Biochemist: The target is a beta/gamma crystallin 'Greek key' domain-containing protein from Aspergillus: MVRLAHAFVSLLGLSPFAMAQTIPQVTLWKDMYYEGDSVQVPADNHCHALSEFQPDLTRQVSSIQIPDGIQCYLTEWECLGIIDDADTKIIGSPGISSLYNVDFNNKLVNIACLTPA

The starting binder is a nanobody, numbered sequentially along its chain: QVQLQQSGGGLVQAGGSLRLSCAASGRTSSIFVVGWFRQAPGKEREFVGGILWNGDYTTYADSVRGRFTISRDDAKATVYLQMNSLKPEDTAVYYCATKYIPDDTQTGDLESIWGQGTQVTVSS

The two are predicted to dock like this:
């Protein structure tokens, strides 16, 4: 059943599945200008290591698309390890076509995308 | 901009508990994350745990996981570090720190502000 049309309970959403299906997704792209391999990360107010996803784009992200109302906290090292400013960036909607513009190209390891309270 | 004021701490016997507070003031809506750090004499400062300001997500260093809990009181703009089952090895000066957005930009560098530090001493 899972998702699949199966009607009963959906993969993208379950019961009450409509709420689960509304979590915004941020798209991480391997190449600049939203090209190459990509992966979606949920804006669920949690920190995610890129290694949790397939494809694993750890240290390979060059552009990011971010839905309206979402901001993402990007780190090169540990989730929420906040001491070294050089290892963190914030990126807001609509994203950034080249992480070179903020000196963060191919540096992304952990990401936390937050909705406004 | 943003200021952090710490309170709590003190001397406690092994196995005891303490709660540290980190009260934020100023442009608190610009705060993104709050972290707790500690530094024992002669050692490097180490990460203890952190919390996303606008989320319920917390994470902890392995050495304190299961014993320490971070929480937030939004009305007081205050983050707490609840330390249970304290060990002599937890003796250190504890710091809270935050990253915040220094102006109205939504993309770029965050700035860091540190609290003044709070001594925690755990006797055996």

Structural biologist: Every structure and binding effect we discuss is computed, not measured.

Biochemist: What does the first step, Lys99→Arg/Thr105→Val/Thr107→Asn in the binder's CDR3, do?

Structural biologist: It ranks higher than the start and becomes the template, the design we build on. Arg99 keeps a hydrogen bond to target Thr88 but trades lysine's salt bridge with Asp85 for a hydrogen bond to the Ile83 backbone. Asn107 preserves threonine's bond to the target's Gly92 backbone and its Ile91 contact, adding Ile96. Val105 only grazes target Ile90. No single substitution can take the credit.

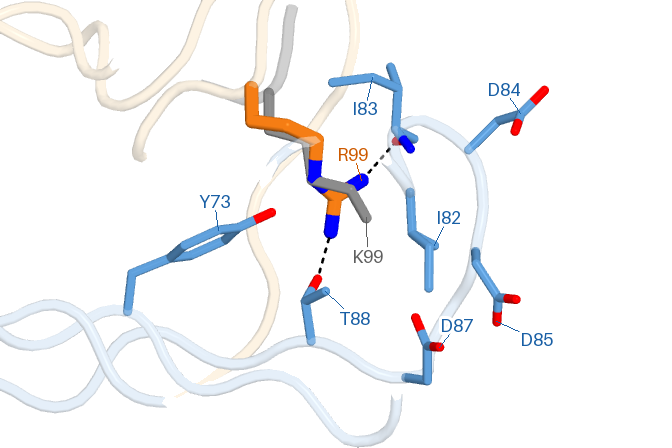
Lys99→Arg near target Ile83, Asp85 and Thr88, with the old side chain gray, the new one orange and target residues blue. Only one of the repeated predictions is pictured each time, with dashes for its possible hydrogen bonds; the discussion ignores those that don't recur across predictions.

Biochemist: What about Asn107→Gln?

Structural biologist: It ranks lower, so Asn107 stays. Glutamine still meets target Ile91 but loses Ile96 and the Gly92 hydrogen bond. Its extra methylene probably puts the amide out of position.

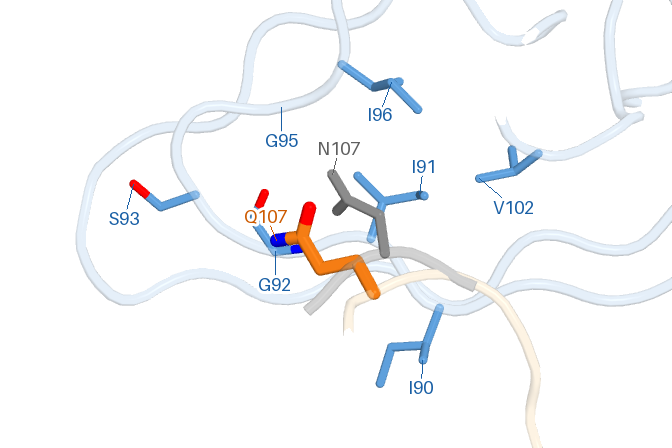
Asn107→Gln beside target Ile91, Gly92 and Ile96.

Biochemist: And a ring there, Asn107→Tyr?

Structural biologist: That is predicted to bind worse than the template. Tyrosine adds target Val102 to Ile91 and Ile96, but the Gly92 bond goes, as does binder Arg99's bond to Thr88. More hydrophobic contact apparently cannot compensate.

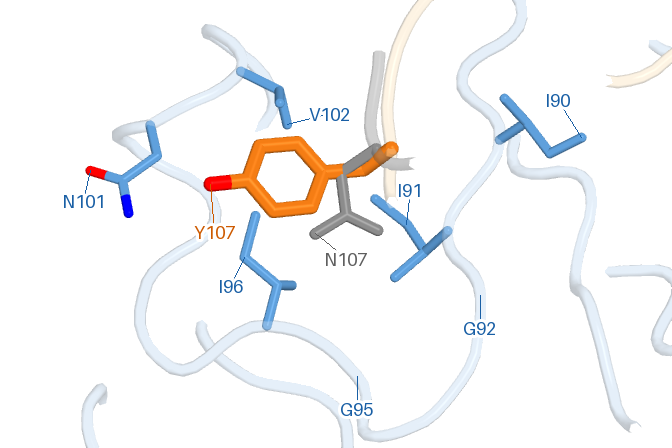
Asn107→Tyr among target Ile91, Ile96 and Val102.

Biochemist: How does Gly50→Leu/Asp56→Thr/Arg99→Ile, across CDR2 and CDR3, fare?

Structural biologist: It is far inferior by the score. In the template, Gly50 brushes target Leu80, Asp56 has no steady partner, and Arg99 bonds to target Ile83 and Thr88. The variant cannot be placed reliably on the target, so contacts cannot explain the drop.

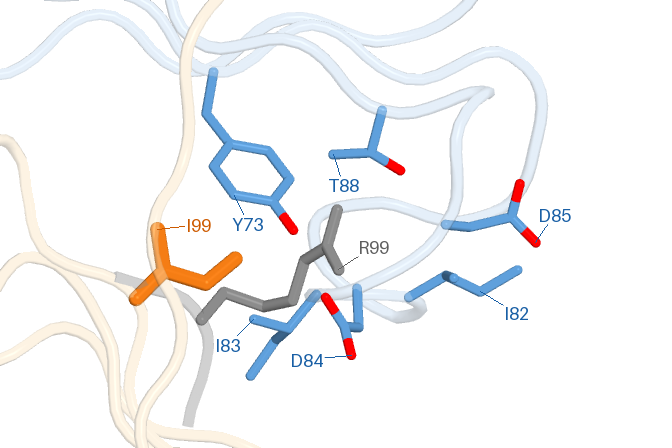
Arg99→Ile, one of this step's substitutions, with target Ile83, Asp85 and Thr88.

Biochemist: What does Arg99→Ile do alone?

Structural biologist: It is predicted to be harmful, though less so than the triple. Isoleucine touches target Tyr73 and Ile83, but its side chain cannot replace arginine's hydrogen bonds, which likely explains the loss. Arg99 stays.

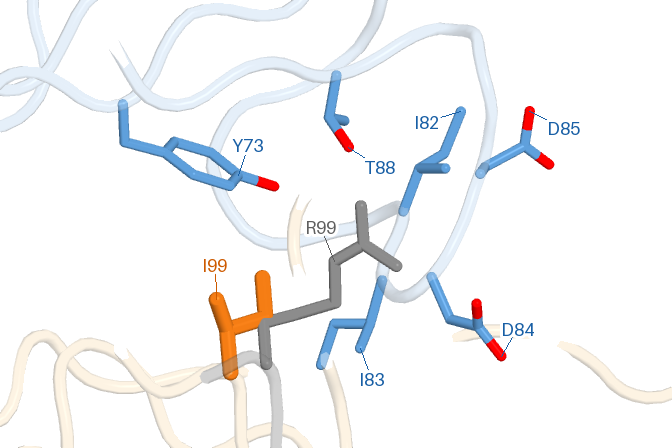
Arg99→Ile near target Tyr73, Ile83 and Thr88.

Biochemist: In CDR1, what comes of Phe32→Trp?

Structural biologist: It ranks about level, leaving the template unchanged. Tryptophan keeps phenylalanine's contacts with target Gln71, Tyr73, Ile90 and Leu114 and adds Cys72. The site seems to accept a larger ring without rewarding it.

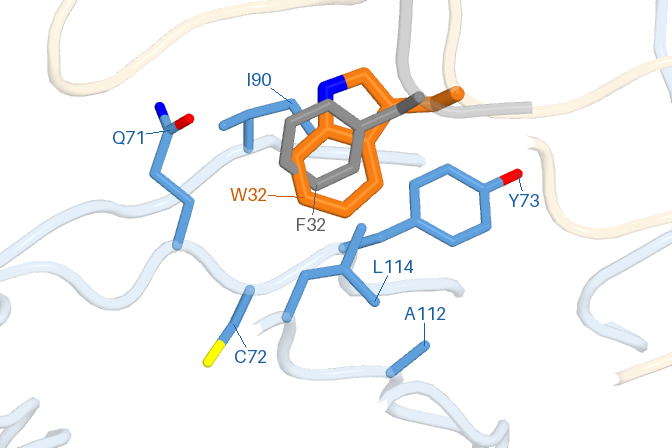
Phe32→Trp against target Gln71, Cys72, Tyr73 and Ile90.

Biochemist: Back in CDR3, what about Asn107→Ser?

Structural biologist: The design ranks lower. Serine merely skims target Ile90 and Gly92, giving up Ile91, Ile96 and the hydrogen bond. Glutamine and tyrosine lose that bond too, suggesting that asparagine's geometry suits it.

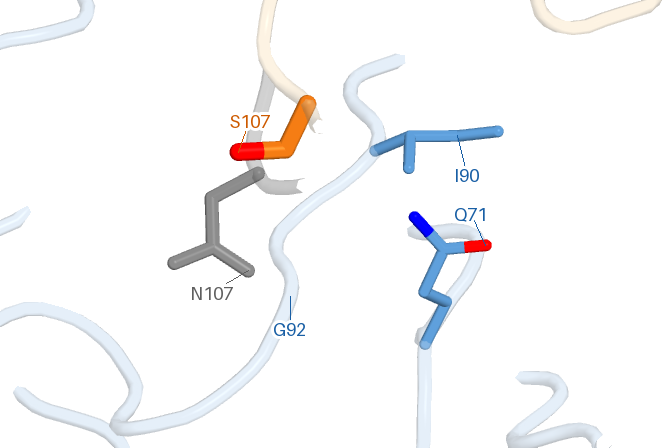
Asn107→Ser near target Ile90 and Gly92, with the old binder laid onto the new pose.

Biochemist: And Phe32→Leu/Leu52→Ala/Ile101→Leu, one in each CDR?

Structural biologist: Predicted binding is far worse. Of phenylalanine's target partners, Leu32 retains only Tyr73. Ala52 loses target His46 and Ala112 and scarcely reaches Leu80, while Leu101 keeps target Ile90 and adds Gln71. The binder's framework Phe47 also leaves Leu80 and Gly81. Thinner hydrophobic packing is a plausible cause, but the substitutions cannot be separated.

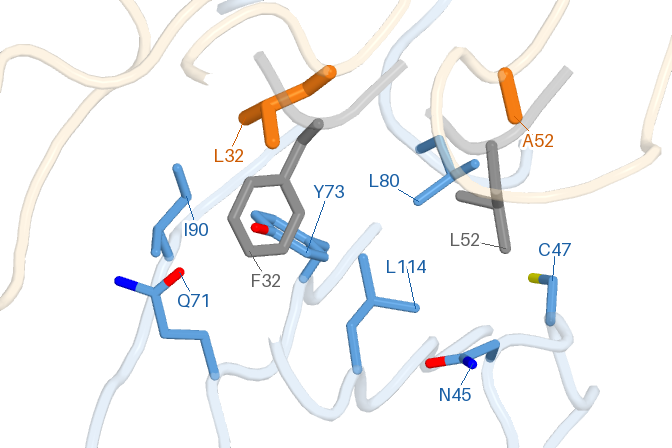
Phe32→Leu/Leu52→Ala with target Tyr73, Leu80 and Ile90.

Biochemist: What happens with Tyr57→Arg in CDR2?

Structural biologist: It is inferior by the score. Tyrosine lies against target His46, Cys47 and Leu80. Arginine keeps Leu80 and hydrogen-bonds to the Cys47 backbone but loses His46, so a flat ring may cover this patch better than a flexible, charged chain.

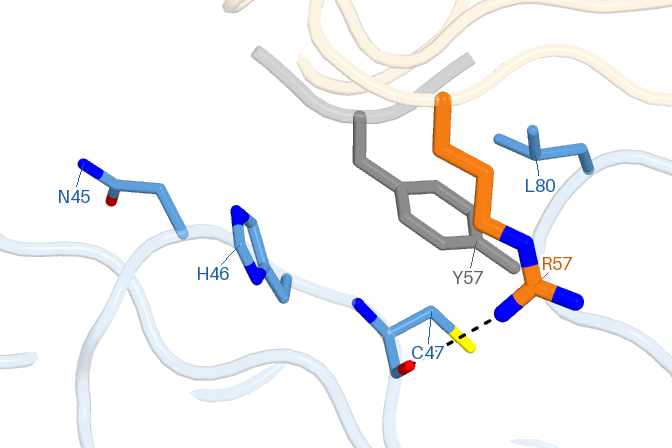
Tyr57→Arg beside target His46, Cys47 and Leu80.

Biochemist: How about Tyr57→Trp/Gly108→Trp/Asp109→Tyr, in CDR2 and CDR3?

Structural biologist: That ranks far lower. Trp57 exchanges target Leu80 for Cys79. Trp108 keeps the backbone bond to target Ile90 and adds Ile91, Ile96 and Val102, but Tyr109 forfeits the salt bridge to target Lys89. Binder Arg99 and Asn107 also lose their bonds to Thr88 and Gly92. Together, the rings may disturb the polar pairing.

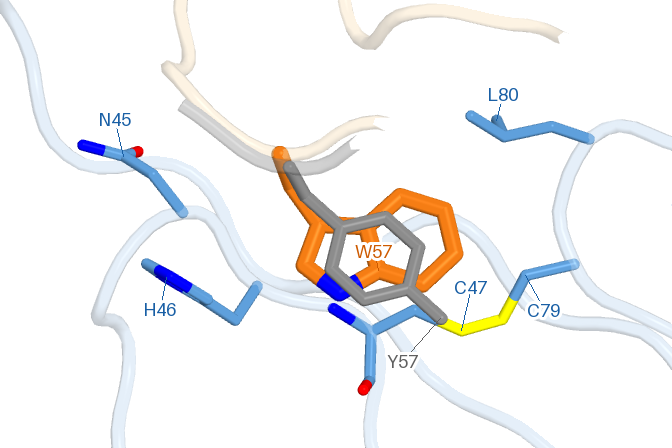
Tyr57→Trp near target His46, Cys47, Cys79 and Leu80.

Biochemist: What of Val34→Met/Gln106→Arg/Asn107→Tyr, in CDR1 and CDR3?

Structural biologist: The combination is predicted to be harmful. Position 34 has no steady target contact either way. Arg106 keeps its backbone pairing with target Gly92 but swaps a Ser93 hydrogen bond for contact with Pro94. Tyr107 again loses asparagine's Gly92 bond, which may contribute, since it also ranks lower alone.

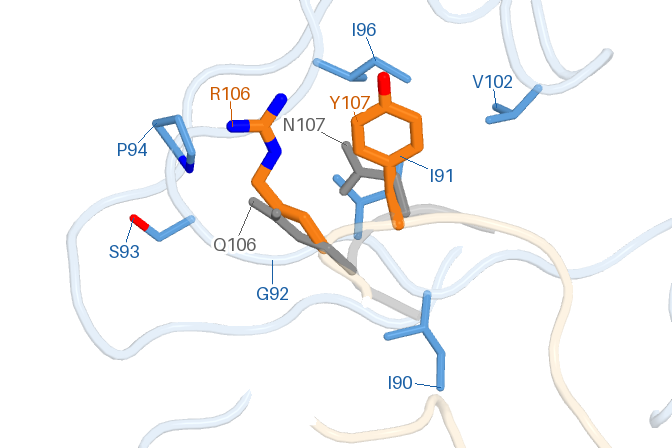
Gln106→Arg/Asn107→Tyr along target Gly92, Ser93, Pro94 and Ile96.

Biochemist: What does Asn54→Gln do in CDR2?

Structural biologist: It is predicted to bind better and becomes the template. Asparagine only grazes target Asn45, whereas glutamine rests against Leu114 and Ala117. The added length probably brings that surface within reach.

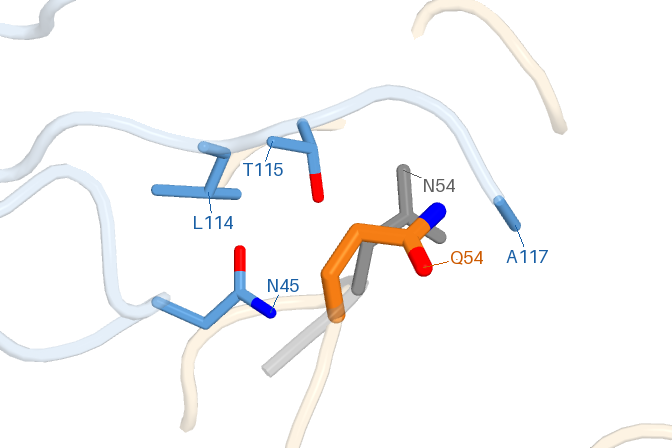
Asn54→Gln with target Asn45, Leu114 and Ala117.

Biochemist: And nearby, Tyr57→Ile?

Structural biologist: It ranks far below the new template. Isoleucine retains target His46 but loses Leu80 and Cys47, including a backbone hydrogen bond. Binder Val33 and Leu52 lose contacts too, despite a new salt bridge from framework Arg45 to target Asp84. Tyrosine may help seat this whole face.

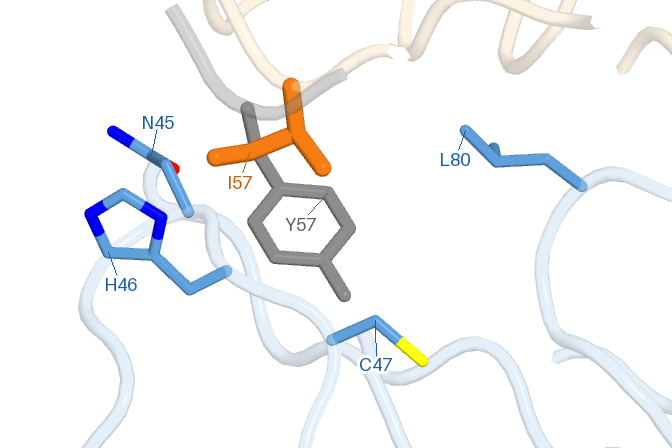
Tyr57→Ile beside target His46, Cys47 and Leu80.

Biochemist: How does Val33→Ser in CDR1 compare?

Structural biologist: It is inferior by the score. Valine contacts target Tyr73 and Leu80, while serine only brushes Leu80. A small hydroxyl side chain seems poorly suited to this hydrophobic spot.

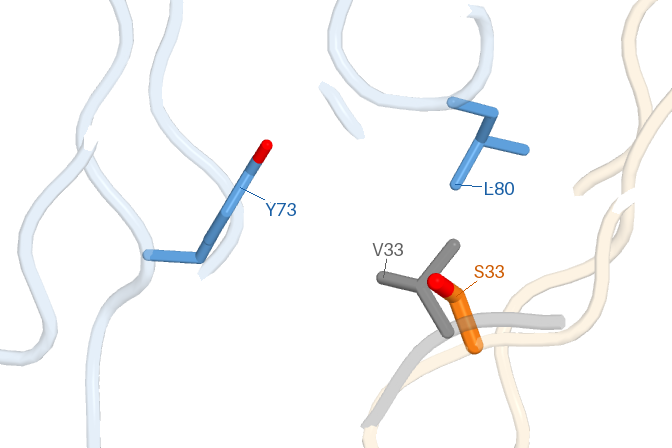
Val33→Ser with target Tyr73 and Leu80.

Biochemist: What about Leu110→Phe in CDR3?

Structural biologist: It is predicted to be very harmful. Both side chains meet target Tyr73, Lys89 and Ile90, but binder Gln106 loses its bonds to Gly92 and Ser93, and binder Asn107 loses Ile96. The ring may push the loop out of register.

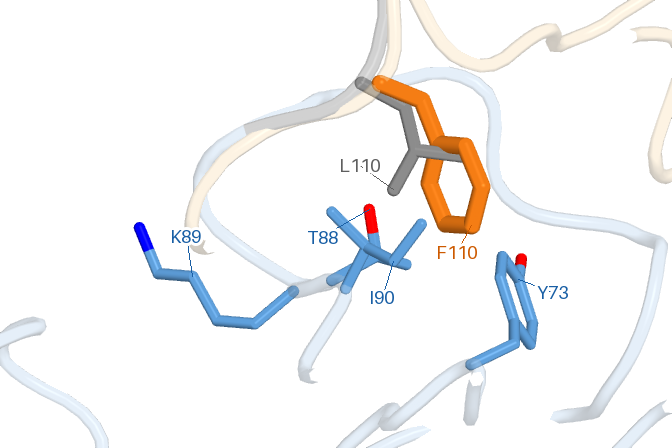
Leu110→Phe against target Tyr73, Lys89 and Ile90.

Biochemist: And Phe32→Ile in CDR1?

Structural biologist: It is superior by the score and joins the template. Isoleucine keeps target Tyr73, Ile90 and Leu114 and drops Gln71, while binder Leu110 gains Thr88. Its compact, beta-branched shape may fit more closely, though the contacts do not clearly explain the gain.

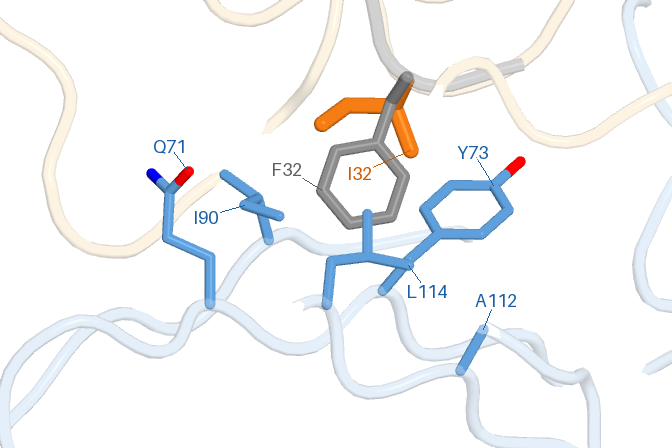
Phe32→Ile among target Tyr73, Ile90 and Leu114.

Biochemist: What does Ile51→Val/Asp56→Asn/Thr58→Leu do in CDR2?

Structural biologist: It is predicted to be harmless but no help, so the template stands. Position 51 still skims target Leu80, 58 loses its faint touch there, and 56 remains without a steady partner. These positions appear peripheral.

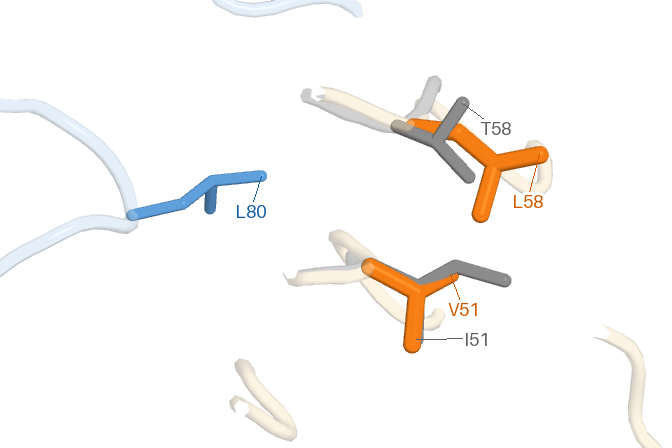
Ile51→Val/Thr58→Leu near target Leu80.

Biochemist: Which design is best overall?

Structural biologist: The one carrying Phe32→Ile/Asn54→Gln/Lys99→Arg/Thr105→Val/Thr107→Asn. It ranks far higher than the start, with a confidently predicted interface: QVQLQQSGGGLVQAGGSLRLSCAASGRTSSIIVVGWFRQAPGKEREFVGGILWQGDYTTYADSVRGRFTISRDDAKATVYLQMNSLKPEDTAVYYCATRYIPDDVQNGDLESIWGQGTQVTVSS

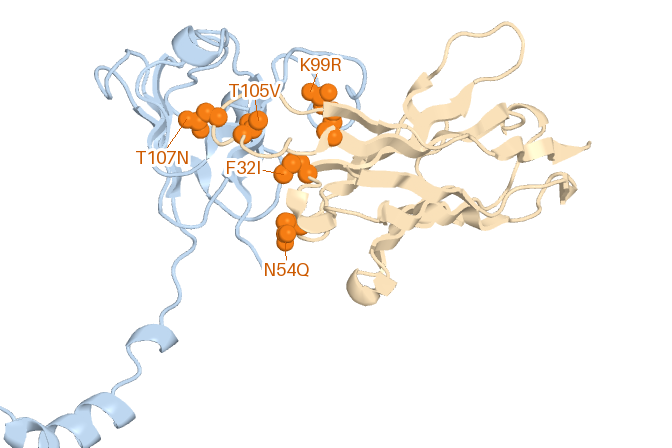
The final complex, target pale blue and binder pale orange, with side chains that differ from the start as orange spheres.

Biochemist: So what does this target want from a binder?

Structural biologist: The predictions favor well-fitted hydrophobic cover for target Tyr73, Leu80, Ile90 and Leu114, supplied by the binder's aliphatic Ile32, Val33, Leu52 and Leu110 and aromatic Tyr57, with Gln54 long enough to reach the edge. Framework Phe37 and Trp114 cover target Ile83, and Phe47 covers target Leu80.

They also favor precise polar pairing from CDR3: backbone bonds from Gln106 and Gly108 to target Gly92 and Ile90, Asn107's short amide at target Gly92, Arg99 bonding to target Thr88, and acidic Asp109 opposite target Lys89. They argue against replacing Tyr57, putting serine at 33 or a ring at 110, and trading the hydrogen bonds at 99 or 107 for extra hydrophobic contact.